# Side-chain swaps in a minibinder against a RelE/ParE family toxin

The target is a RelE/ParE family toxin from a type II toxin-antitoxin system of Pseudomonadota. Its binding site combines an N-terminal strand with neighbouring helices, where hydrophobic side chains lie among arginines and glutamines.

Target sequence: MPRLIWFPAALGDVQRAYRFLVTKNREAAQKAVGAIRSGVQILRHHPELGRPMEDMDREYREWLVDFGGSGYVILYRYDGEMVFIVAVRHQKEVGYTRVEKTLNP

Starting minibinder, 78 residues: MTREQYEFILILAIAFGLIAPDEAEDYLLEFGKAVGLTEEEVKEDIKEAEEKYGDPEFFDQRGQYTAREIVKILEENE

Predicted structure:
Amino acid sequence: MPRLIWFPAALGDVQRAYRFLVTKNREAAQKAVGAIRSGVQILRHHPELGRPMEDMDREYREWLVDFGGSGYVILYRYDGEMVFIVAVRHQKEVGYTRVEKTLNP
Amino acid sequence: MTREQYEFILILAIAFGLIAPDEAEDYLLEFGKAVGLTEEEVKEDIKEAEEKYGDPEFFDQRGQYTAREIVKILEENE
């Protein structure tokens, strides 16, 4: 089973998703985080399930995590040994937050 | 430190297992105090999170970050 690493930017993405929902419905915010967590664990067991990205290196894939009629898309990279969680976006968002940014922009 | 930041750090420590368990309680007590919680309130929050999210061994990724690293990440995304 591959080792799983969270990129700092992906943690920021999850925080942003949590913050968006918690002001509306705290229970929904907690369930969204849980859905993302469960989706990531699926990728750890089945890292080739996600669809390859057309515009990126072949190791990059997207995985849709269904949540309440919409969902979150997990951008990850699988190199055959490790899964890197690179970014997370809501399905209705356009693109990803700047993925190359680190903890120190 | 905001209450929302404390709550999210609790989620990362307990649900995502990103902070080593032997460090997590100490740092959560520190963060909880910073947002006005008592030690007992923080321990209850930890217990509730463990019940809600289940076993941190779910990811088998304990200790990827220190608590200070997590706080820095979250502050930079504010």

All structures and effects on binding described here are computed, not measured. Each mutant is built on the best design so far, called the template, and compared with it. Swaps are always in the binder.

## E4R+D60A

The predicted interaction of E4R+D60A loses much of its strength against the template, here the starting design. Binder E4, in helix 1, rests against target R19, while D60, in helix 4, forms a salt bridge with target R44. Without these acids the binder cannot be placed reliably. Setting one arginine beside another may cause repulsion, though neither swap is tested alone.

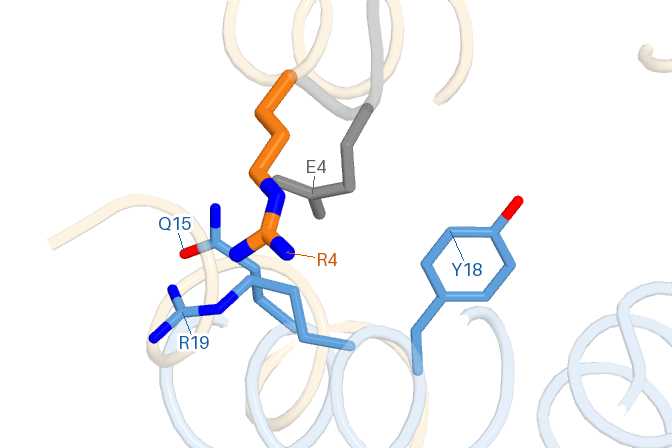
E4R overlaid on the template's pose, with the old side chain gray, the new one orange and target Q15, Y18 and R19 blue. Only one of the repeated predictions is pictured each time, with dashes for its possible hydrogen bonds; a bond that most other predictions lack is treated as absent in the text.

## K52R+D60K

The K52R+D60K mutant should bind the target more avidly than the template. In binder helix 3, arginine preserves lysine's hydrogen bond to target Q30. K60 gives up the salt bridge to target R44 and finds no lasting partner. These contacts do not explain the gain, but they show that the bridge is dispensable. Both swaps are carried forward.

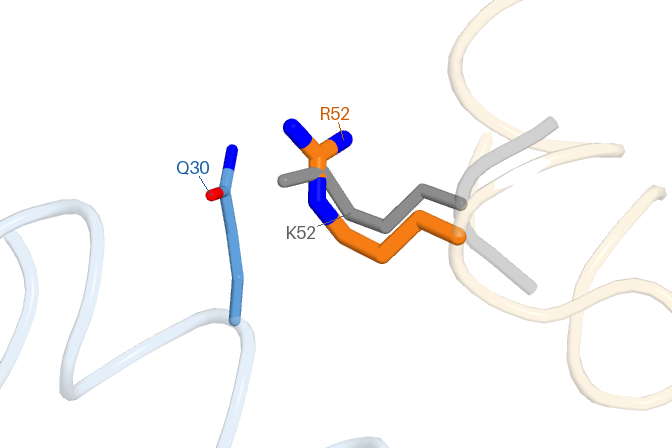
K52R beside target Q30.

## Q64D+L74A

Here is the call for Q64D+L74A: predicted binding is sharply down. Binder loop residue Q64 lies against target I5 and W6 and hydrogen-bonds to the W6 backbone, while L74, in helix 5, touches target Q15. The mutant has no dependable pose. Both replacements are shorter and may fall out of reach, and aspartate also lacks glutamine's hydrogen-bond donor.

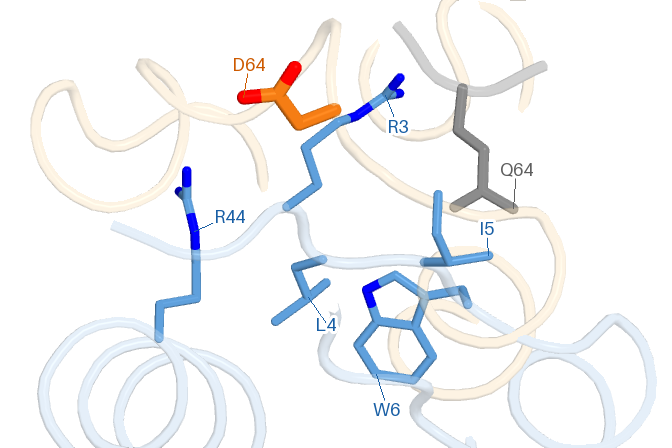
Q64D overlaid on the template's pose, near target L4, I5, W6 and R44.

## R52N+E57R

The modelled interaction of R52N+E57R is far weaker than the template's. Binder R52 hydrogen-bonds to target Q30, and E57, in helix 4, to target Q41. The mutant's placement is uncertain, so its contacts are unknown. Asparagine may be too short to replace arginine, and R57 brings positive charge toward an already basic surface.

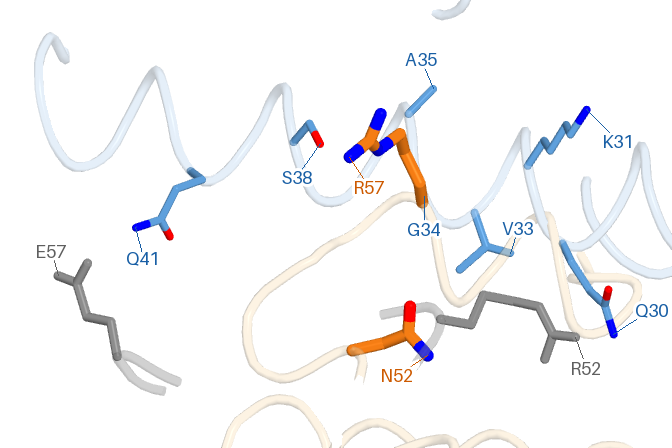
R52N+E57R overlaid on the template's pose, near target Q30, G34, S38 and Q41.

## Y53F+L74V

The Y53F+L74V mutant is expected to bind more tightly than the template. In binder helix 3, removing the tyrosine hydroxyl costs a hydrogen bond to the backbone of target Q30. The ring now settles against target V33, G34 and R37, and its own backbone still bonds to R37. Binder V74 maintains contact with target Q15 and adds a backbone hydrogen bond.

Elsewhere, binder R52 gains a salt bridge to target E27, and binder N77 gains hydrogen bonds to target Q15 and the G12 backbone, while binder E78 loses its bridge to target R19. A nonpolar ring plausibly suits the surface that glycine leaves exposed, but either swap could contribute. Both enter the template.

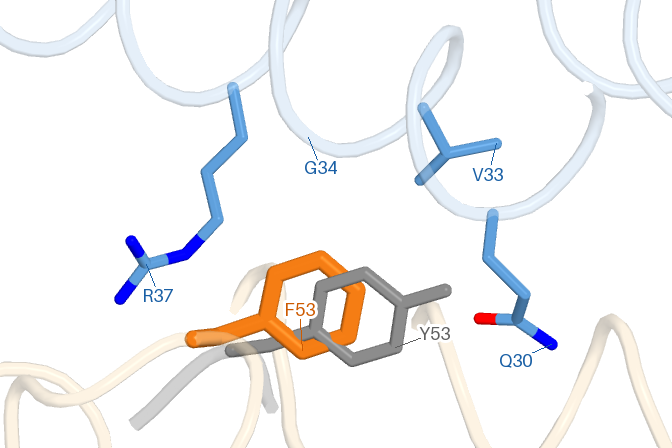
Y53F with target Q30, V33, G34 and R37.

## F58D+V74Q

For F58D+V74Q, the prediction is that binding is far down. Binder F58, in helix 4, leans on target Q41, and binder V74 sits against target Q15. With both made polar, no clear binding arrangement emerges. Lost nonpolar packing at either position is a possible cause.

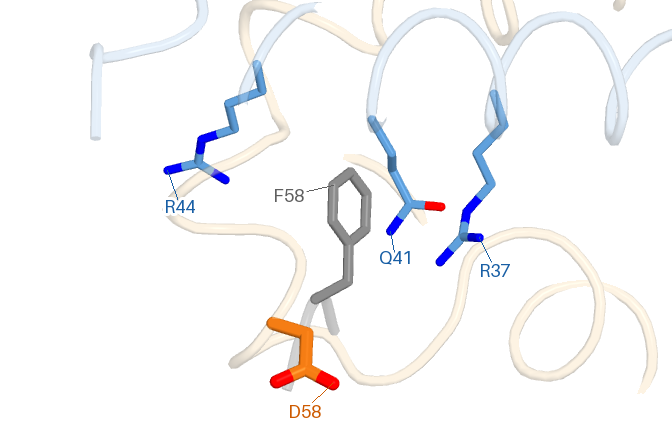
F58D overlaid on the template's pose, near target R37, Q41 and R44.

## R52I+F53R

The computed interaction of R52I+F53R loses a great deal of strength against the template. Isoleucine cannot reproduce binder R52's salt bridge with target E27. Arginine at binder position 53 puts a charge where a ring covered target V33, G34 and R37, and may repel R37. These remain inferences, because the mutant yields no trustworthy pose.

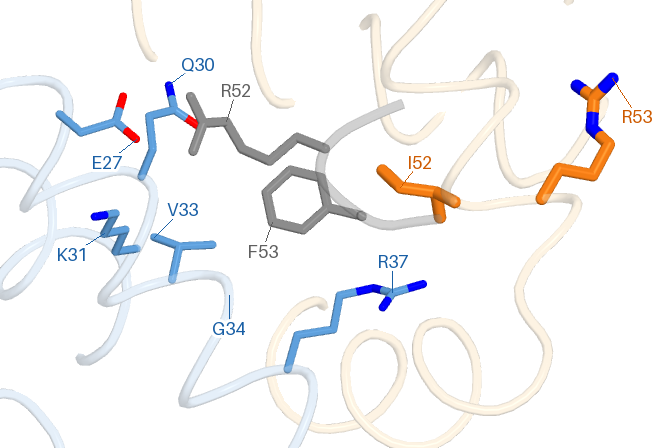
R52I+F53R overlaid on the template's pose, near target E27, Q30, V33, G34 and R37.

## A15R+F16L

The A15R+F16L mutant should bind much less avidly than the template. In binder helix 1, the A15 backbone hydrogen-bonds to target R37, and F16 nestles among target W6, V14, V33 and R37. The mutant does not dock convincingly. Leucine may underfill this largely hydrophobic patch, and the added arginine may crowd or repel R37.

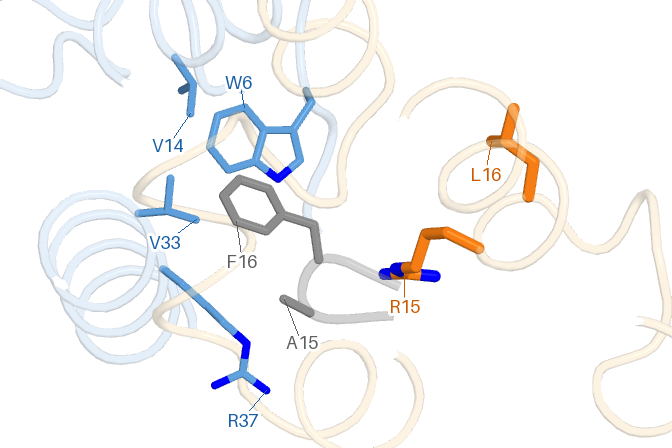
A15R+F16L overlaid on the template's pose, near target W6, V14, V33 and R37.

## F16M+F59L+Q64M

The call for F16M+F59L+Q64M is a steep fall in predicted binding. Flexible methionine replaces both the binder's ring in the hydrophobic patch and its amide beside the target W6 backbone. Binder F59, in helix 4, only grazes target R37, so it seems to have less to lose at the interface. No reliable pose is found, and the three effects cannot be separated.

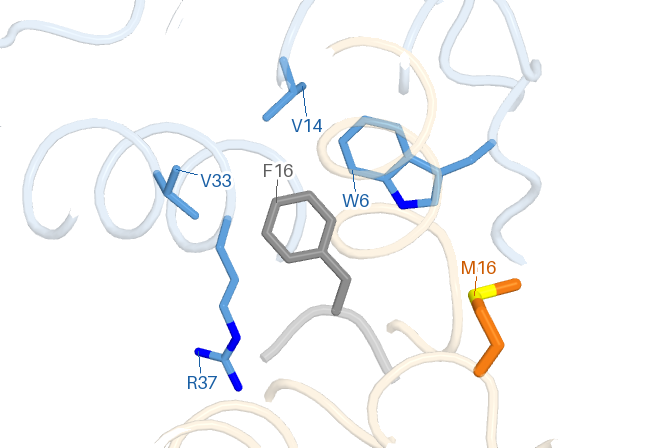
F16M overlaid on the template's pose, near target W6, V14, V33 and R37.

## Y65E+E78K

The predicted interaction of Y65E+E78K weakens greatly relative to the template. Binder loop residue Y65 hydrogen-bonds to the target W6 backbone and covers target L11, whereas the binder's terminal E78 just brushes target R19. Where the mutant sits is unresolved. Glutamate is probably a poor neighbour for leucine, and lysine may be unwelcome near arginine.

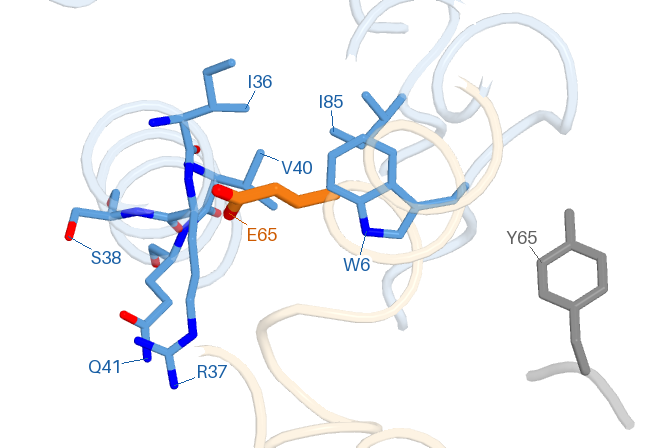
Y65E overlaid on the template's pose, with target W6, R37, V40 and Q41.

## V74T+N77S

The V74T+N77S mutant should hold the target far less firmly than the template does. In binder helix 5, T74 still touches target Q15 but loses the backbone hydrogen bond. Binder N77 had bonded to target G12, Q15 and R19, whereas S77 merely rests against G12. The pose shifts, and distant binder Q64 loses its contact with target I5 and its bond to W6. Serine may be too short to sustain a network that helps position the whole binder, though threonine could share the blame.

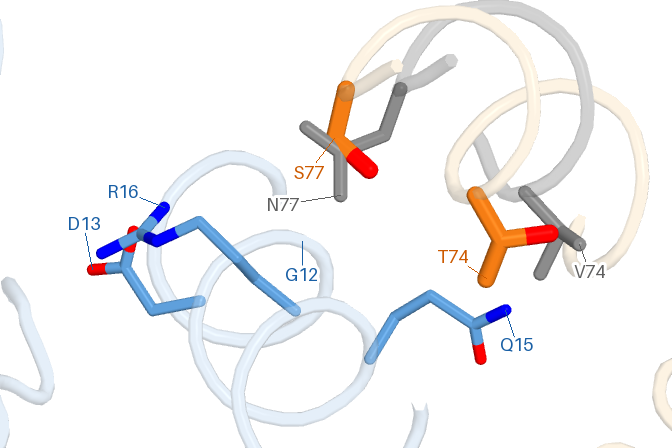
V74T+N77S with target G12, D13, Q15 and R16.

## F8L+F58Y

Here is the call for F8L+F58Y: modelled binding is down. In binder helix 1, F8 contacts target V14, Q15 and Y18, and leucine trades V14 for R19. Binder Y58 retains target Q41 and also reaches R37. Meanwhile, hydrogen bonds from binder V74 to target Q15 and from binder N77 to target G12 disappear. Losing the hydrophobic contact with V14 may contribute to the decline.

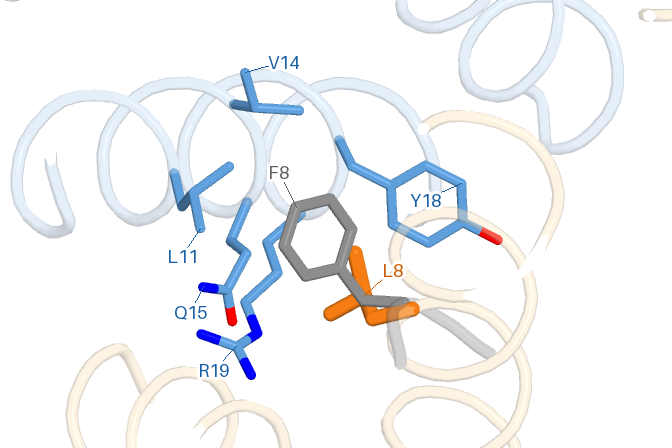
F8L with target L11, V14, Q15, Y18 and R19.

## F16W+F58Y

The computed interaction of F16W+F58Y loses much strength against the template. Binder W16 keeps phenylalanine's partners and adds target L11, and binder Y58 again adds target R37. However, the binder moves: its R52 loses the bridge to target E27, and its F53 loses contact with target G34 and the bond to R37. The bulkier indole may lever helix 3 away, so that local gains come at a cost elsewhere.

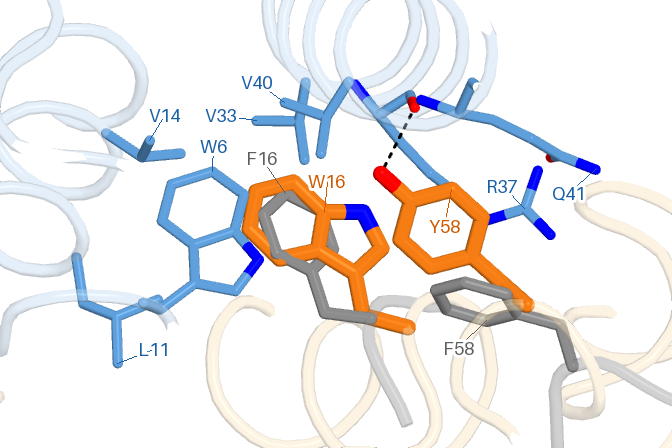
F16W+F58Y with target W6, L11, V14, V33, R37 and Q41.

## I11S+Y65I

The I11S+Y65I mutant is expected to bind far less avidly than the template. Binder I11, in helix 1, lies against target Y18, a nonpolar contact that small, polar serine is unlikely to match. Isoleucine at binder position 65 stays hydrophobic but has no hydroxyl to offer the target W6 backbone. Either loss might explain why no settled pose appears.

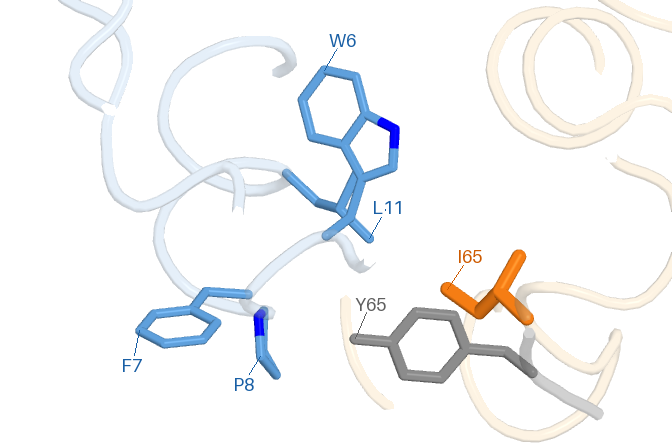
Y65I overlaid on the template's pose, near target W6, F7, P8 and L11.

## F58L+R62P+G63P

For F58L+R62P+G63P, the prediction is that binding is up. Binder L58 only skims target R37 and Q41, where phenylalanine had rested on Q41. In the following loop, R62 and G63 had no lasting target contact; P62 now grazes target R3, and P63 still has none.

The gains appear at unchanged binder residues: E4 hydrogen-bonds to target Q15, E57 to target H45, and Q61 to the target L4 backbone. Proline restricts backbone motion, so the pair may hold the loop in a shape that fits the target strand, although their effect is not isolated from F58L. All three swaps are carried forward.

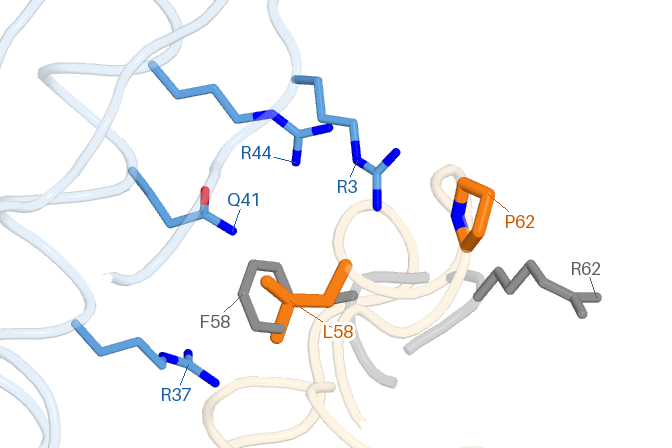
F58L+R62P with target R3, R37, Q41 and R44.

## F16E+Y65S

The predicted interaction of F16E+Y65S falls far short of the template's. Binder F16 sits among target W6, L11, V33 and R37, and binder Y65 spans target L11 and the W6 backbone. The mutant cannot be positioned with confidence. Burying glutamate is probably costly even with R37 nearby, and serine lacks tyrosine's reach.

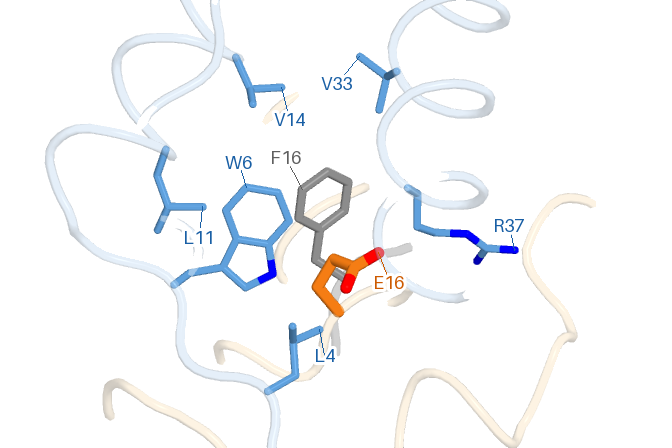
F16E overlaid on the template's pose, near target W6, L11, V14, V33 and R37.

## The resulting design

The best design carries K52R+Y53F+F58L+D60K+R62P+G63P+L74V. It has a confidently modelled interface and is predicted to bind far better than the start.

Final sequence: MTREQYEFILILAIAFGLIAPDEAEDYLLEFGKAVGLTEEEVKEDIKEAEERFGDPELFKQPPQYTAREIVKIVEENE

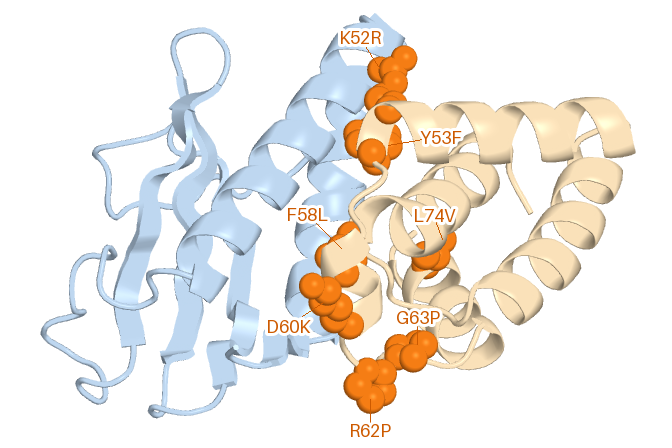
The final complex, with the target pale blue, the binder pale orange and side chains that differ from the start as orange spheres.

## What this target wants from a binder

Because every mutant combines swaps, preferences at single positions are inferred. The predictions favor a hydrophobic face on binder helix 1, with F8 and I11 against target Y18 and F16 among target W6, L11, V33 and R37. Phenylalanine appears to be the best fit at position 16, since mutants with smaller, larger, more flexible or charged replacements all fare much worse.

Around this centre, they favor a long, basic residue at binder position 52 for target E27 and a nonpolar ring at 53 over target G34. Binder Q61, Q64 and Y65 supply amides and a hydroxyl along the target strand, from a loop that accommodates prolines at 62 and 63. Near target G12 and Q15, the preferred binder residues are nonpolar V74 and the amide N77. Leucine suffices at binder position 58, and 60 needs no acid.

The predictions disfavor shortening the hydrogen-bonding side chains, putting charge into hydrophobic contacts, and adding arginines close to the target's own.